# Shaping a minibinder against a Methanofollis CBS domain protein

A histidine in a surface loop, just past an arginine and a glycine, marked the binding site on the target, a CBS domain containing protein from Methanofollis. The starting design was a helical minibinder of 82 residues. None of these binders was made or assayed, so all structures and binding effects are predictions.

Target sequence: MEPTEIPVTAVMSGAPSTIPPDTPLPEIFELFSQTGCIDLVVSGPENRFLGFITALDLLTAVGHVIGVRSRKRTTCIDCLLRGDAAVAADIMTRGHITIPDTATVREAMEAMERYRYPVLVVVDGAGAVVGRIEVCMIIAHLRITGHL

Starting binder: SKDEEIFEELLKAYREVLGKEPSEDVKEFFEELAELDIEEESDMYREIPDFQKDHPSIFDDVENIEYNKLGDELVKVYFELR

Folding the sequences together gives this model.
């Protein structure tokens, strides 16, 4: 058996803290400052995964602010400084960041490569957030178990 | 044109995955997506959500599982035709 055929649940951390989709932008900035830029997971009722926000998204990724549909991009920093009322749902990324808790580490590594991102949110069969897995957790596990 | 072929196949993928007809806003999104010059599948996975932020309501009624499945199919279609 290949060393990466173990379940993601053997490597992942526990369920991350999540924020509601109506979390206002100032609180999002505060959370990033307090956690040292740990990615934020947005969840709804029953802890269902809704979205994902990276610290970099605050600098580069606001194509839409406060119901504006425009190709002109404004950073979340500019939006905050103007006092615009944006929330997590306005800036979050909805998909291609999750993996089911039934997946293997190999499948997680393939998804990270496919999405070009080193982190996945682990969800259960109901779509609830149950964990977080990073490529460096996988590397550490493989080293500890003698495969690297 | 190649862009037009990609656009039509993106619409076909949408209908197949979601089982419904695309709105005018969805058609606009796919027309714009078809015009992009994307080199690698991994780049497209980043481009779809970034580009979709300019069209904020087109997938409001789509559950996360279906959103992911649609994105996978759109990437497949785009690169099969390019």
């Amino acid at each position: 058996m290949e060393p990466t055929e173990i379940p993601v649940t053997a490597v992942m951390s526990g369920a991350p803290s999540t924020i509601p989709p109506d979390t206002p932008l100032p609180e999002i900035f505060e959370l990033f400052s307090q956690t040292g830029c740990i990615d934020l997971v947005v969840s709804g009722p029953e802890n269902r995964f809704l979205g994902f926000i990276t610290a970099l998204d605050l600098l580069t990724a606001v194509g839409h602010v406060i119901g504006v549909r425009s190709r002109k991009r404004t950073t979340c920093i500019d939006c905050l400084l103007r006092g615009d009322a944006a929330v997590a749902a306005d800036i979050m990324t909805r998909g291609h960041i999750t993996i089911p808790d039934t997946a293997t580490v190999r499948e997680a590594m393939e998804a990270m490569e496919r999405y070009r991102y080193p982190v996945l949110v682990v969800v259960d069969g109901a779509g609830a957030v149950v964990g977080r897995i990073e490529v460096c957790m996988i590397i550490a596990h493989l080293r500890i178990t003698g495969h690297l | 044109s190649k862009d037009e072929e990609i656009f039509e196949e993106l619409l076909k993928a949408y209908r197949e995955v979601l089982g419904k007809e695309p709105s005018e806003d969805v058609k606009e999104f796919f027309e714009e997506l078809a015009e992009l010059d994307i080199e690698e599948e991994s780049d497209m996975y980043r481009e779809i959500p970034d580009f979709q932020k300019d069209h904020p309501s087109i997938f409001d009624d789509v559950e996360n599982i279906e959103y992911n499945k649609l994105g996978d199919e759109l990437v497949k279609v785009y690169f099969e035709l390019r």

That histidine, target H96, lay against binder Y45 in helix 3 and N68 in helix 4. Each variant was built from, and compared with, the best design so far.

## 1. N64→F

N64→F, in helix 4, was predicted to destabilize the complex. The asparagine had rested against target F49 and hydrogen-bonded to the backbone of target R94. A phenylalanine side chain cannot make that bond, which may have mattered in the starting design, but the variant could not be placed reliably on the target.

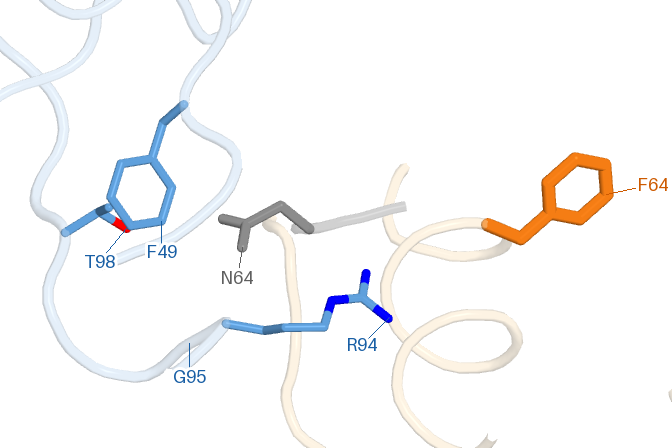
N64→F overlaid on the earlier pose near target F49 and R94, with the old side chain gray, the new one orange and target residues blue. Only one of the repeated predictions is pictured each time, with dashes for its possible hydrogen bonds; the discussion ignores those that don't recur across predictions.

## 2. F51→K and K53→Q

Together, F51→K and K53→Q in helix 3 were expected to hurt. F51 had leaned on target R71, while K53 had touched target I91 and hydrogen-bonded to its backbone. No dependable binding mode emerged, so repulsion between the new lysine and the target arginine remained a conjecture.

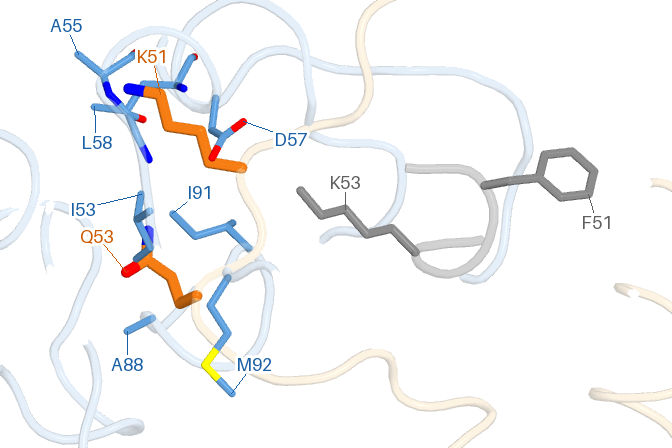
K53→Q and F51→K overlaid on the earlier pose near target D57, I91 and M92.

## 3. F51→I, D54→N and N68→K

The combination of F51→I, D54→N and N68→K was predicted to be deleterious. In helix 3, F51 had contacted target R71, and D54 had grazed target R71 and R73. Binder N68 had hydrogen-bonded with target H96. Removing an acid and adding a lysine may have suited this arginine-rich surface poorly, although the new contacts were uncertain.

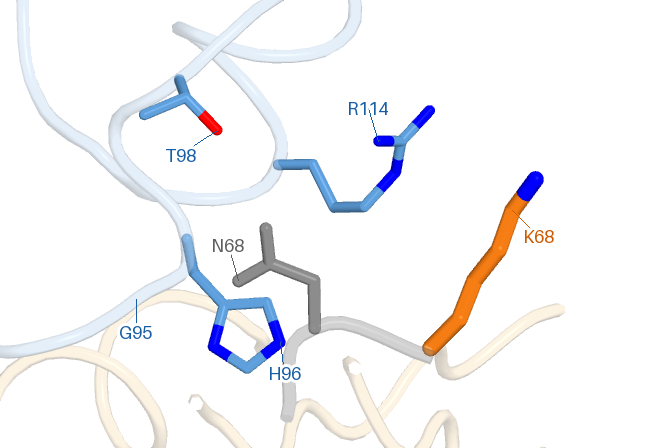
N68→K overlaid on the earlier pose near target H96, T98 and R114.

## 4. E40→L, V62→Y and N68→H

E40→L and V62→Y, both in loops, were predicted to be harmful when joined with N68→H. E40 had formed a salt bridge with target R116, which leucine cannot do. V62 had bonded through its backbone to target R94, and N68 had held target H96. Without a trustworthy pose, the effects could not be separated.

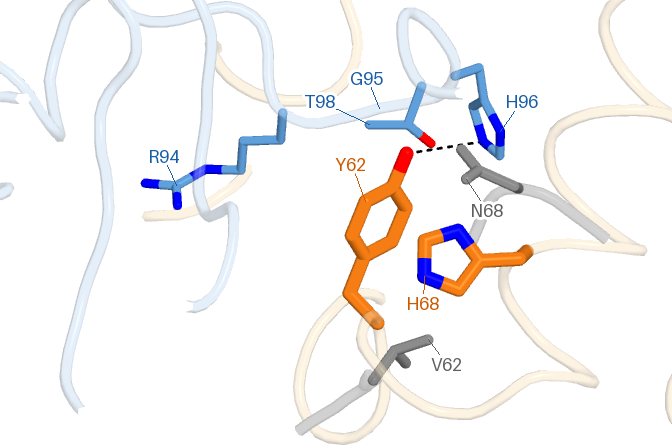
N68→H and V62→Y beside target R94, G95, H96 and T98.

## 5. E41→L and N68→D

Pairing E41→L with N68→D was predicted to destabilize the complex. E41, in helix 3, had lacked a lasting target partner, so suspicion fell on disturbing N68 beside target H96. Unlike asparagine, a charged aspartate side chain cannot donate a hydrogen bond. The variant's placement was too uncertain to confirm this explanation.

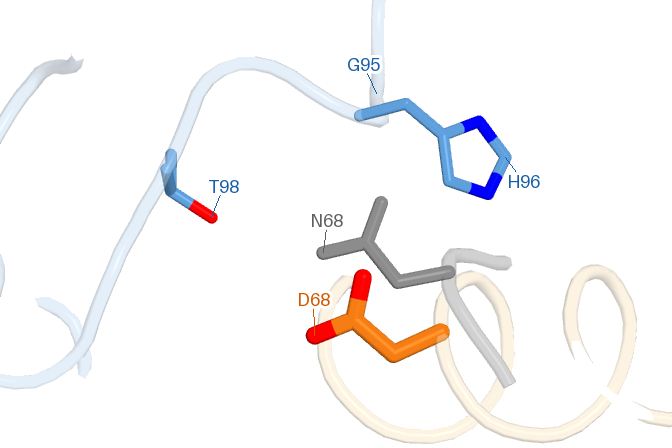
N68→D overlaid on the earlier pose near target G95, H96 and T98.

## 6. Y45→M and Y67→Q

Y45→M in helix 3 and Y67→Q in helix 4 were jointly expected to hurt. Y45 had nestled against target H96, R114 and Y115, and Y67 against target R94 and G95. Flat rings probably covered these surfaces better than flexible chains could, though no reliable pose was found. The starting design remained the best so far.

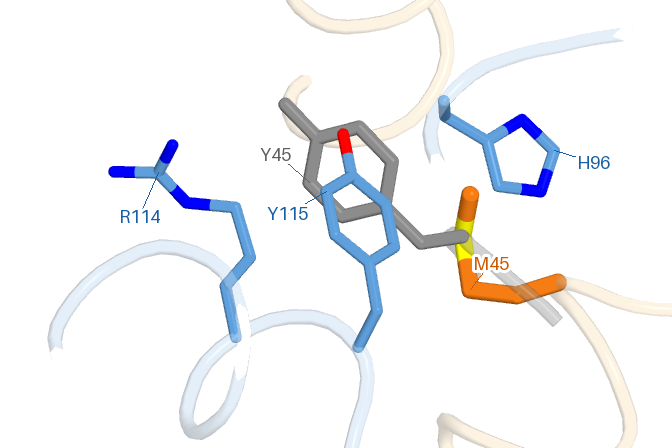
Y45→M beside target H96, R114 and Y115.

## 7. P49→N

P49→N, in helix 3, was predicted to stabilize the complex greatly and was carried forward. Asparagine kept the proline's contact with target T93 and added a hydrogen bond to the backbone of target G95. Proline cannot donate such a bond and may also have strained the helix.

The binder shifted as well. Its S42 gained a backbone-to-backbone bond with target R114 and contact with target Y115, and its Q52 bonded to the backbone of target M92. Binder K53 lost its bond to target I91.

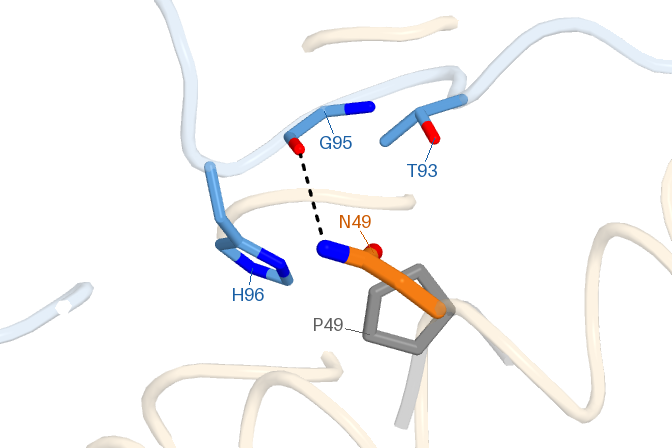
P49→N beside target T93, G95 and H96.

## 8. K53→S and P56→L

K53→S with P56→L was predicted to be strongly deleterious. In the shifted pose, K53 of helix 3 had formed a salt bridge with target D57 and stretched along target I91, M92 and T93. The loop residue P56 had only brushed target A89 and D90. Serine was plausibly too short to replace lysine, but the variant had no clear placement.

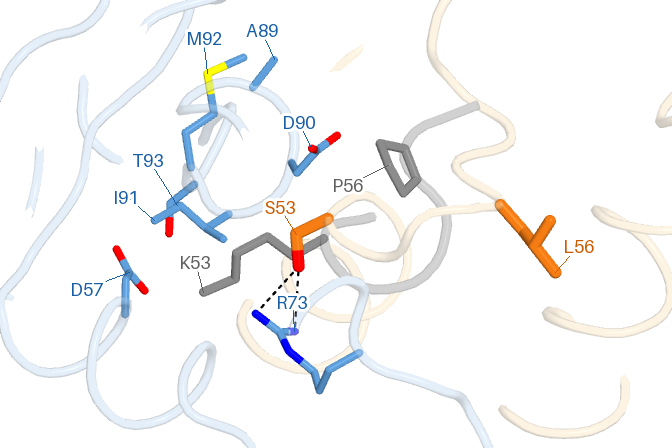
K53→S and P56→L near target D57, D90, I91 and T93.

## 9. N49→F, S57→E and N68→D

A variant carrying N49→F, S57→E and N68→D was predicted to be very harmful. The new phenylalanine met target H96, giving up the asparagine's contacts with target T93 and G95. Binder S42 lost its hold on target R114 and Y115, although binder D72 gained a bond to target H96. Binder D68 kept the asparagine's contacts and loop position 57 stayed unengaged, making position 49 the likeliest cause.

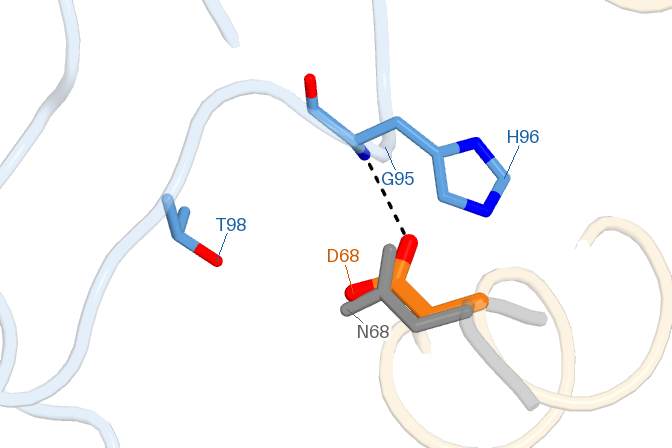
N68→D beside target G95, H96 and T98.

## 10. D72→L

On its own, D72→L in helix 4 was expected to hurt badly. Both side chains merely skimmed target H96, so local contacts did not explain the result. Elsewhere, the backbone bond between binder S42 and target R114 disappeared, perhaps reflecting an indirect effect.

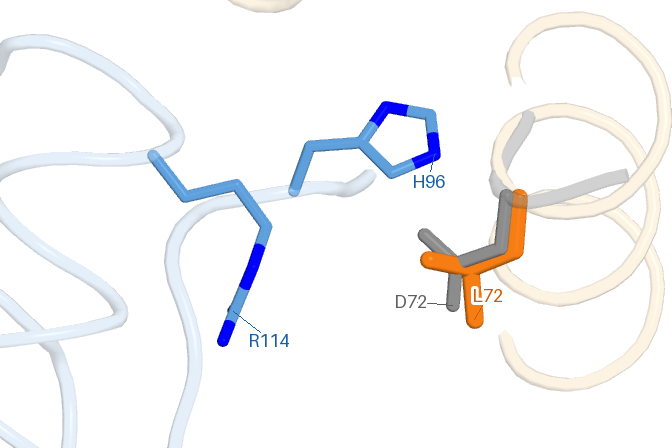
D72→L near target H96 and R114.

## 11. E40→Q, S42→Y and V62→Q

E40→Q, S42→Y and V62→Q were together predicted to destabilize the complex severely. E40 no longer had a steady partner, and V62 had reached target R94 through its backbone. S42, in helix 3, had sat close against target R114, Y115 and R116, where tyrosine may have been too bulky. The variant's own contacts could not be established.

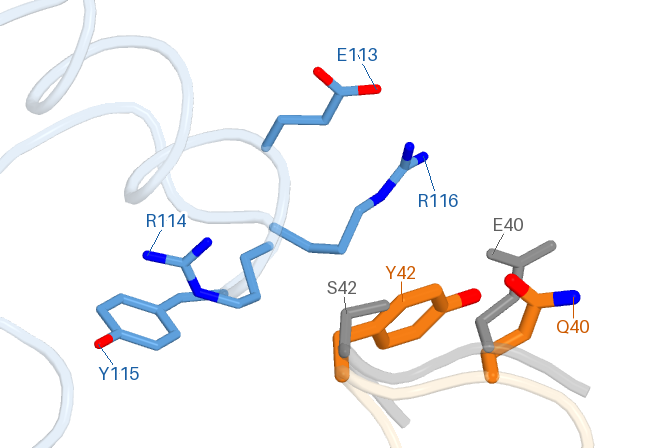
S42→Y and E40→Q near target R114, Y115 and R116.

## 12. H55→Y and N64→F

H55→Y with N64→F was predicted to be beneficial, and both were kept. In a binder loop, Y55 reached target I77, whereas histidine had made no lasting contact. F64 traded hydrogen bonds with target L50 and R94 for a largely nonpolar patch of target F49, T98, V123 and G127. Binder D60 gained a salt bridge with target R94, and binder N68 a bond to target T98.

N64→F alone had been unfavorable in variant 1. The shift after P49→N may have let the ring fit, or Y55 may have supplied the benefit.

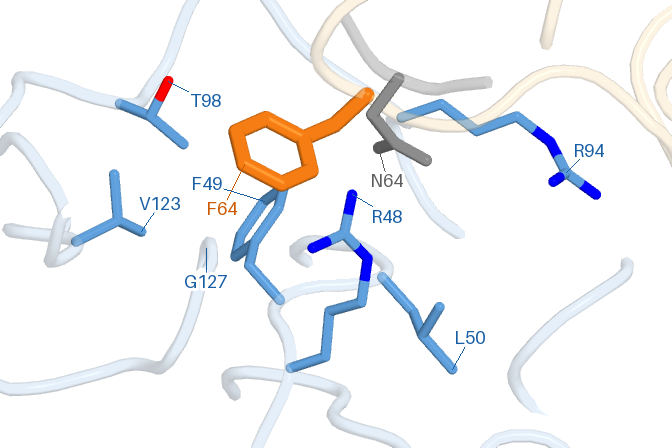
N64→F among target F49, T98, V123 and G127.

## 13. S57→A

The loop substitution S57→A was predicted to be neutral and was not adopted. By then S57 hydrogen-bonded with target D78, whereas alanine made no persistent contact. Those bonds apparently contributed little, perhaps because water could replace them.

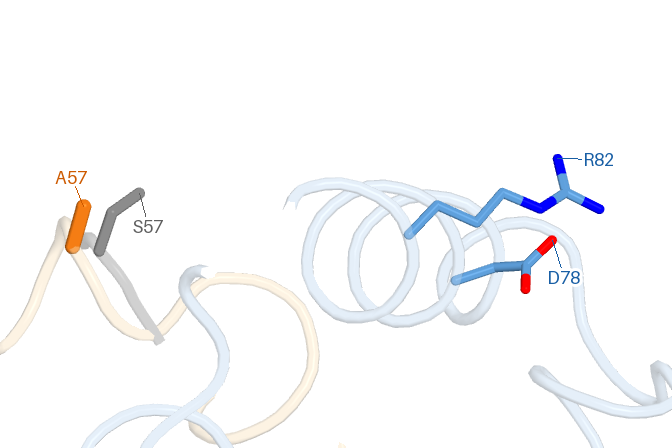
S57→A near target D78 and R82.

## 14. D50→E, F51→V and I65→E

D50→E, F51→V and I65→E were expected to help, and all entered the best design so far. In helix 4, E65 turned a glancing contact with target R48 into a salt bridge. In helix 3, V51 only brushed target R69, while position 50 went from grazing target R73 to sitting near the like-charged target D57. Binder N49 gained bonds to the backbone of target R94 and G95. These gains plausibly outweighed the repulsion, though no substitution was tried alone.

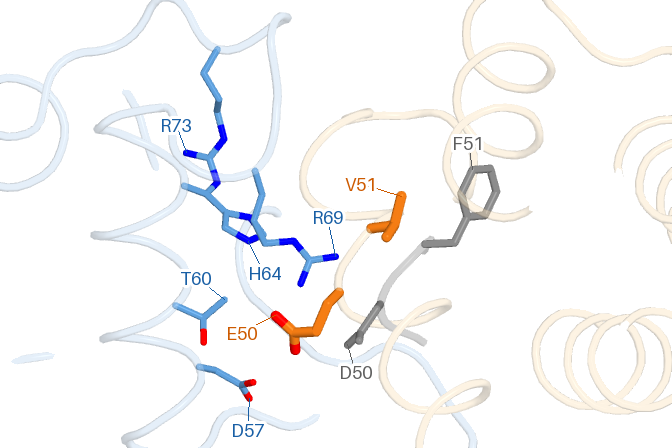
D50→E and F51→V near target D57, R69 and R73.

## 15. E47→Y, E50→L and F64→V

Combining E47→Y, E50→L and F64→V was predicted to be highly deleterious. E47, in helix 3, had formed a salt bridge with target R69, and F64 had covered the patch around target F49. Losing that charge and ring probably cost more than any relief near target D57, but the variant's pose was unresolved.

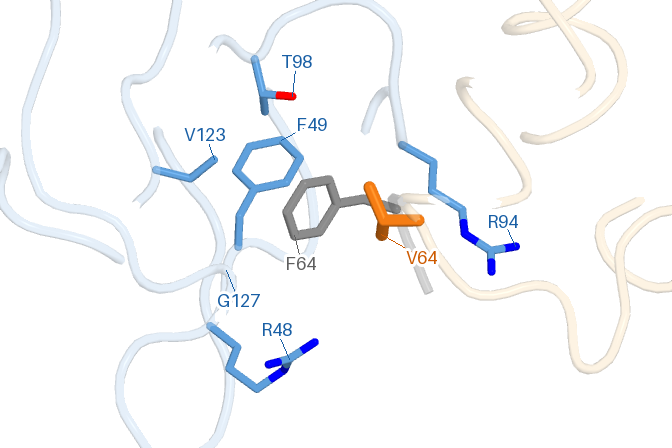
F64→V near target F49, T98, V123 and G127.

## 16. S42→A and K76→E

S42→A and K76→E were expected to hurt considerably. S42 had lain against target Y115 and R116, while K76, in helix 4, had no regular target partner. No convincing pose emerged, and the earlier contacts did not explain so large an effect.

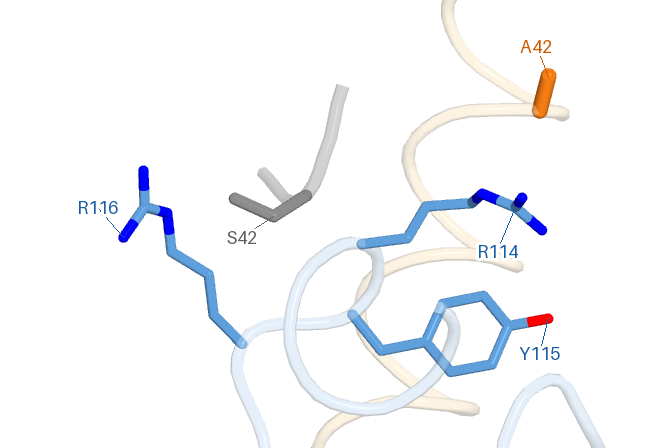
S42→A overlaid on the earlier pose near target R114, Y115 and R116.

## 17. F64→N and E65→I

The reversions F64→N and E65→I were predicted to destabilize the complex markedly. Asparagine still touched target F49 and bonded to target R94 and T98, but no longer reached target V123 or G127. Isoleucine lost the salt bridge with target R48, and binder N49 and Q52 lost hydrogen bonds too. The asparagine's polar contacts apparently could not compensate.

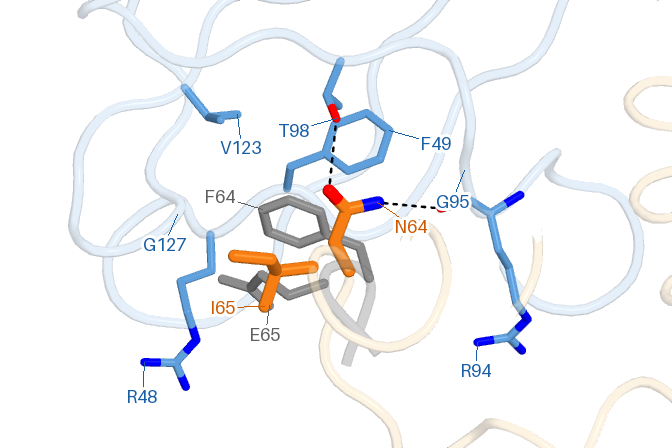
F64→N and E65→I near target R48, F49, R94 and V123.

## 18. E47→L and F64→T

E47→L with F64→T was predicted to be severely harmful. Leucine gave up the salt bridge with target R69, and threonine replaced the ring's broad contact with a hydrogen bond to the backbone of target F49. The binder shifted, and its N49 and Q52 lost bonds to target R94. Either substitution could have been responsible.

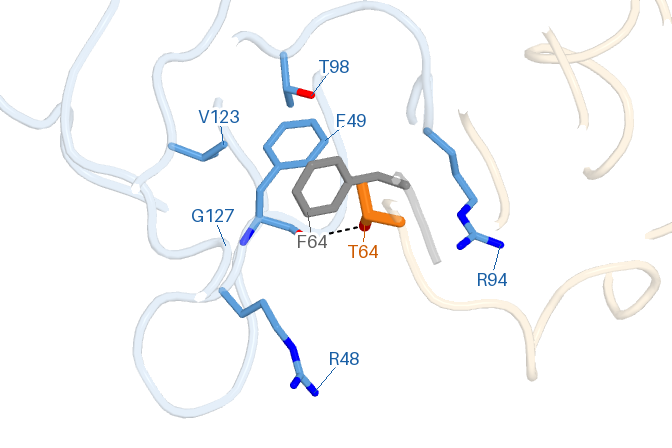
F64→T near target F49, R94, T98 and V123.

## What this target wants from a binder

Variant 14 was the best overall, carrying P49→N, D50→E, F51→V, H55→Y, N64→F and I65→E. Together these were predicted to stabilize the complex greatly relative to the start, with a confidently modelled interface.

Final binder: SKDEEIFEELLKAYREVLGKEPSEDVKEFFEELAELDIEEESDMYREINEVQKDYPSIFDDVEFEEYNKLGDELVKVYFELR

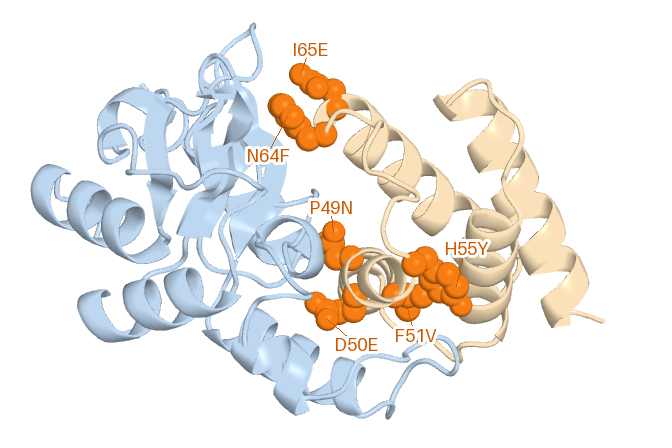
The whole final complex, with the target pale blue, the binder pale orange and side chains that differ from the start as orange spheres.

The predictions favored gripping the target loop from I91 to H96 with binder helices 3 and 4. The amides of binder N49, Q52 and N68 suited its backbone, while the rings of Y45 and Y67 lay against it. Asparagine at binder position 49 was the only gain traced to a single substitution. Phenylalanine at position 64 suited the patch around target F49 and V123, but was favored only in designs that also had N49 and Y55.

Around this core, the predictions favored complementary charges. Binder E47, D54 and D60 faced target R69, R73 and R94, respectively, binder E63 and E65 faced target R48, and the long K53 reached target D57.

They argued against leucine at binder position 72 and, on evidence from combined substitutions only, against replacing S42, N49, N68 or the tyrosines at 45 and 67, shortening K53, shrinking F64, or removing the acids at 47 and 65.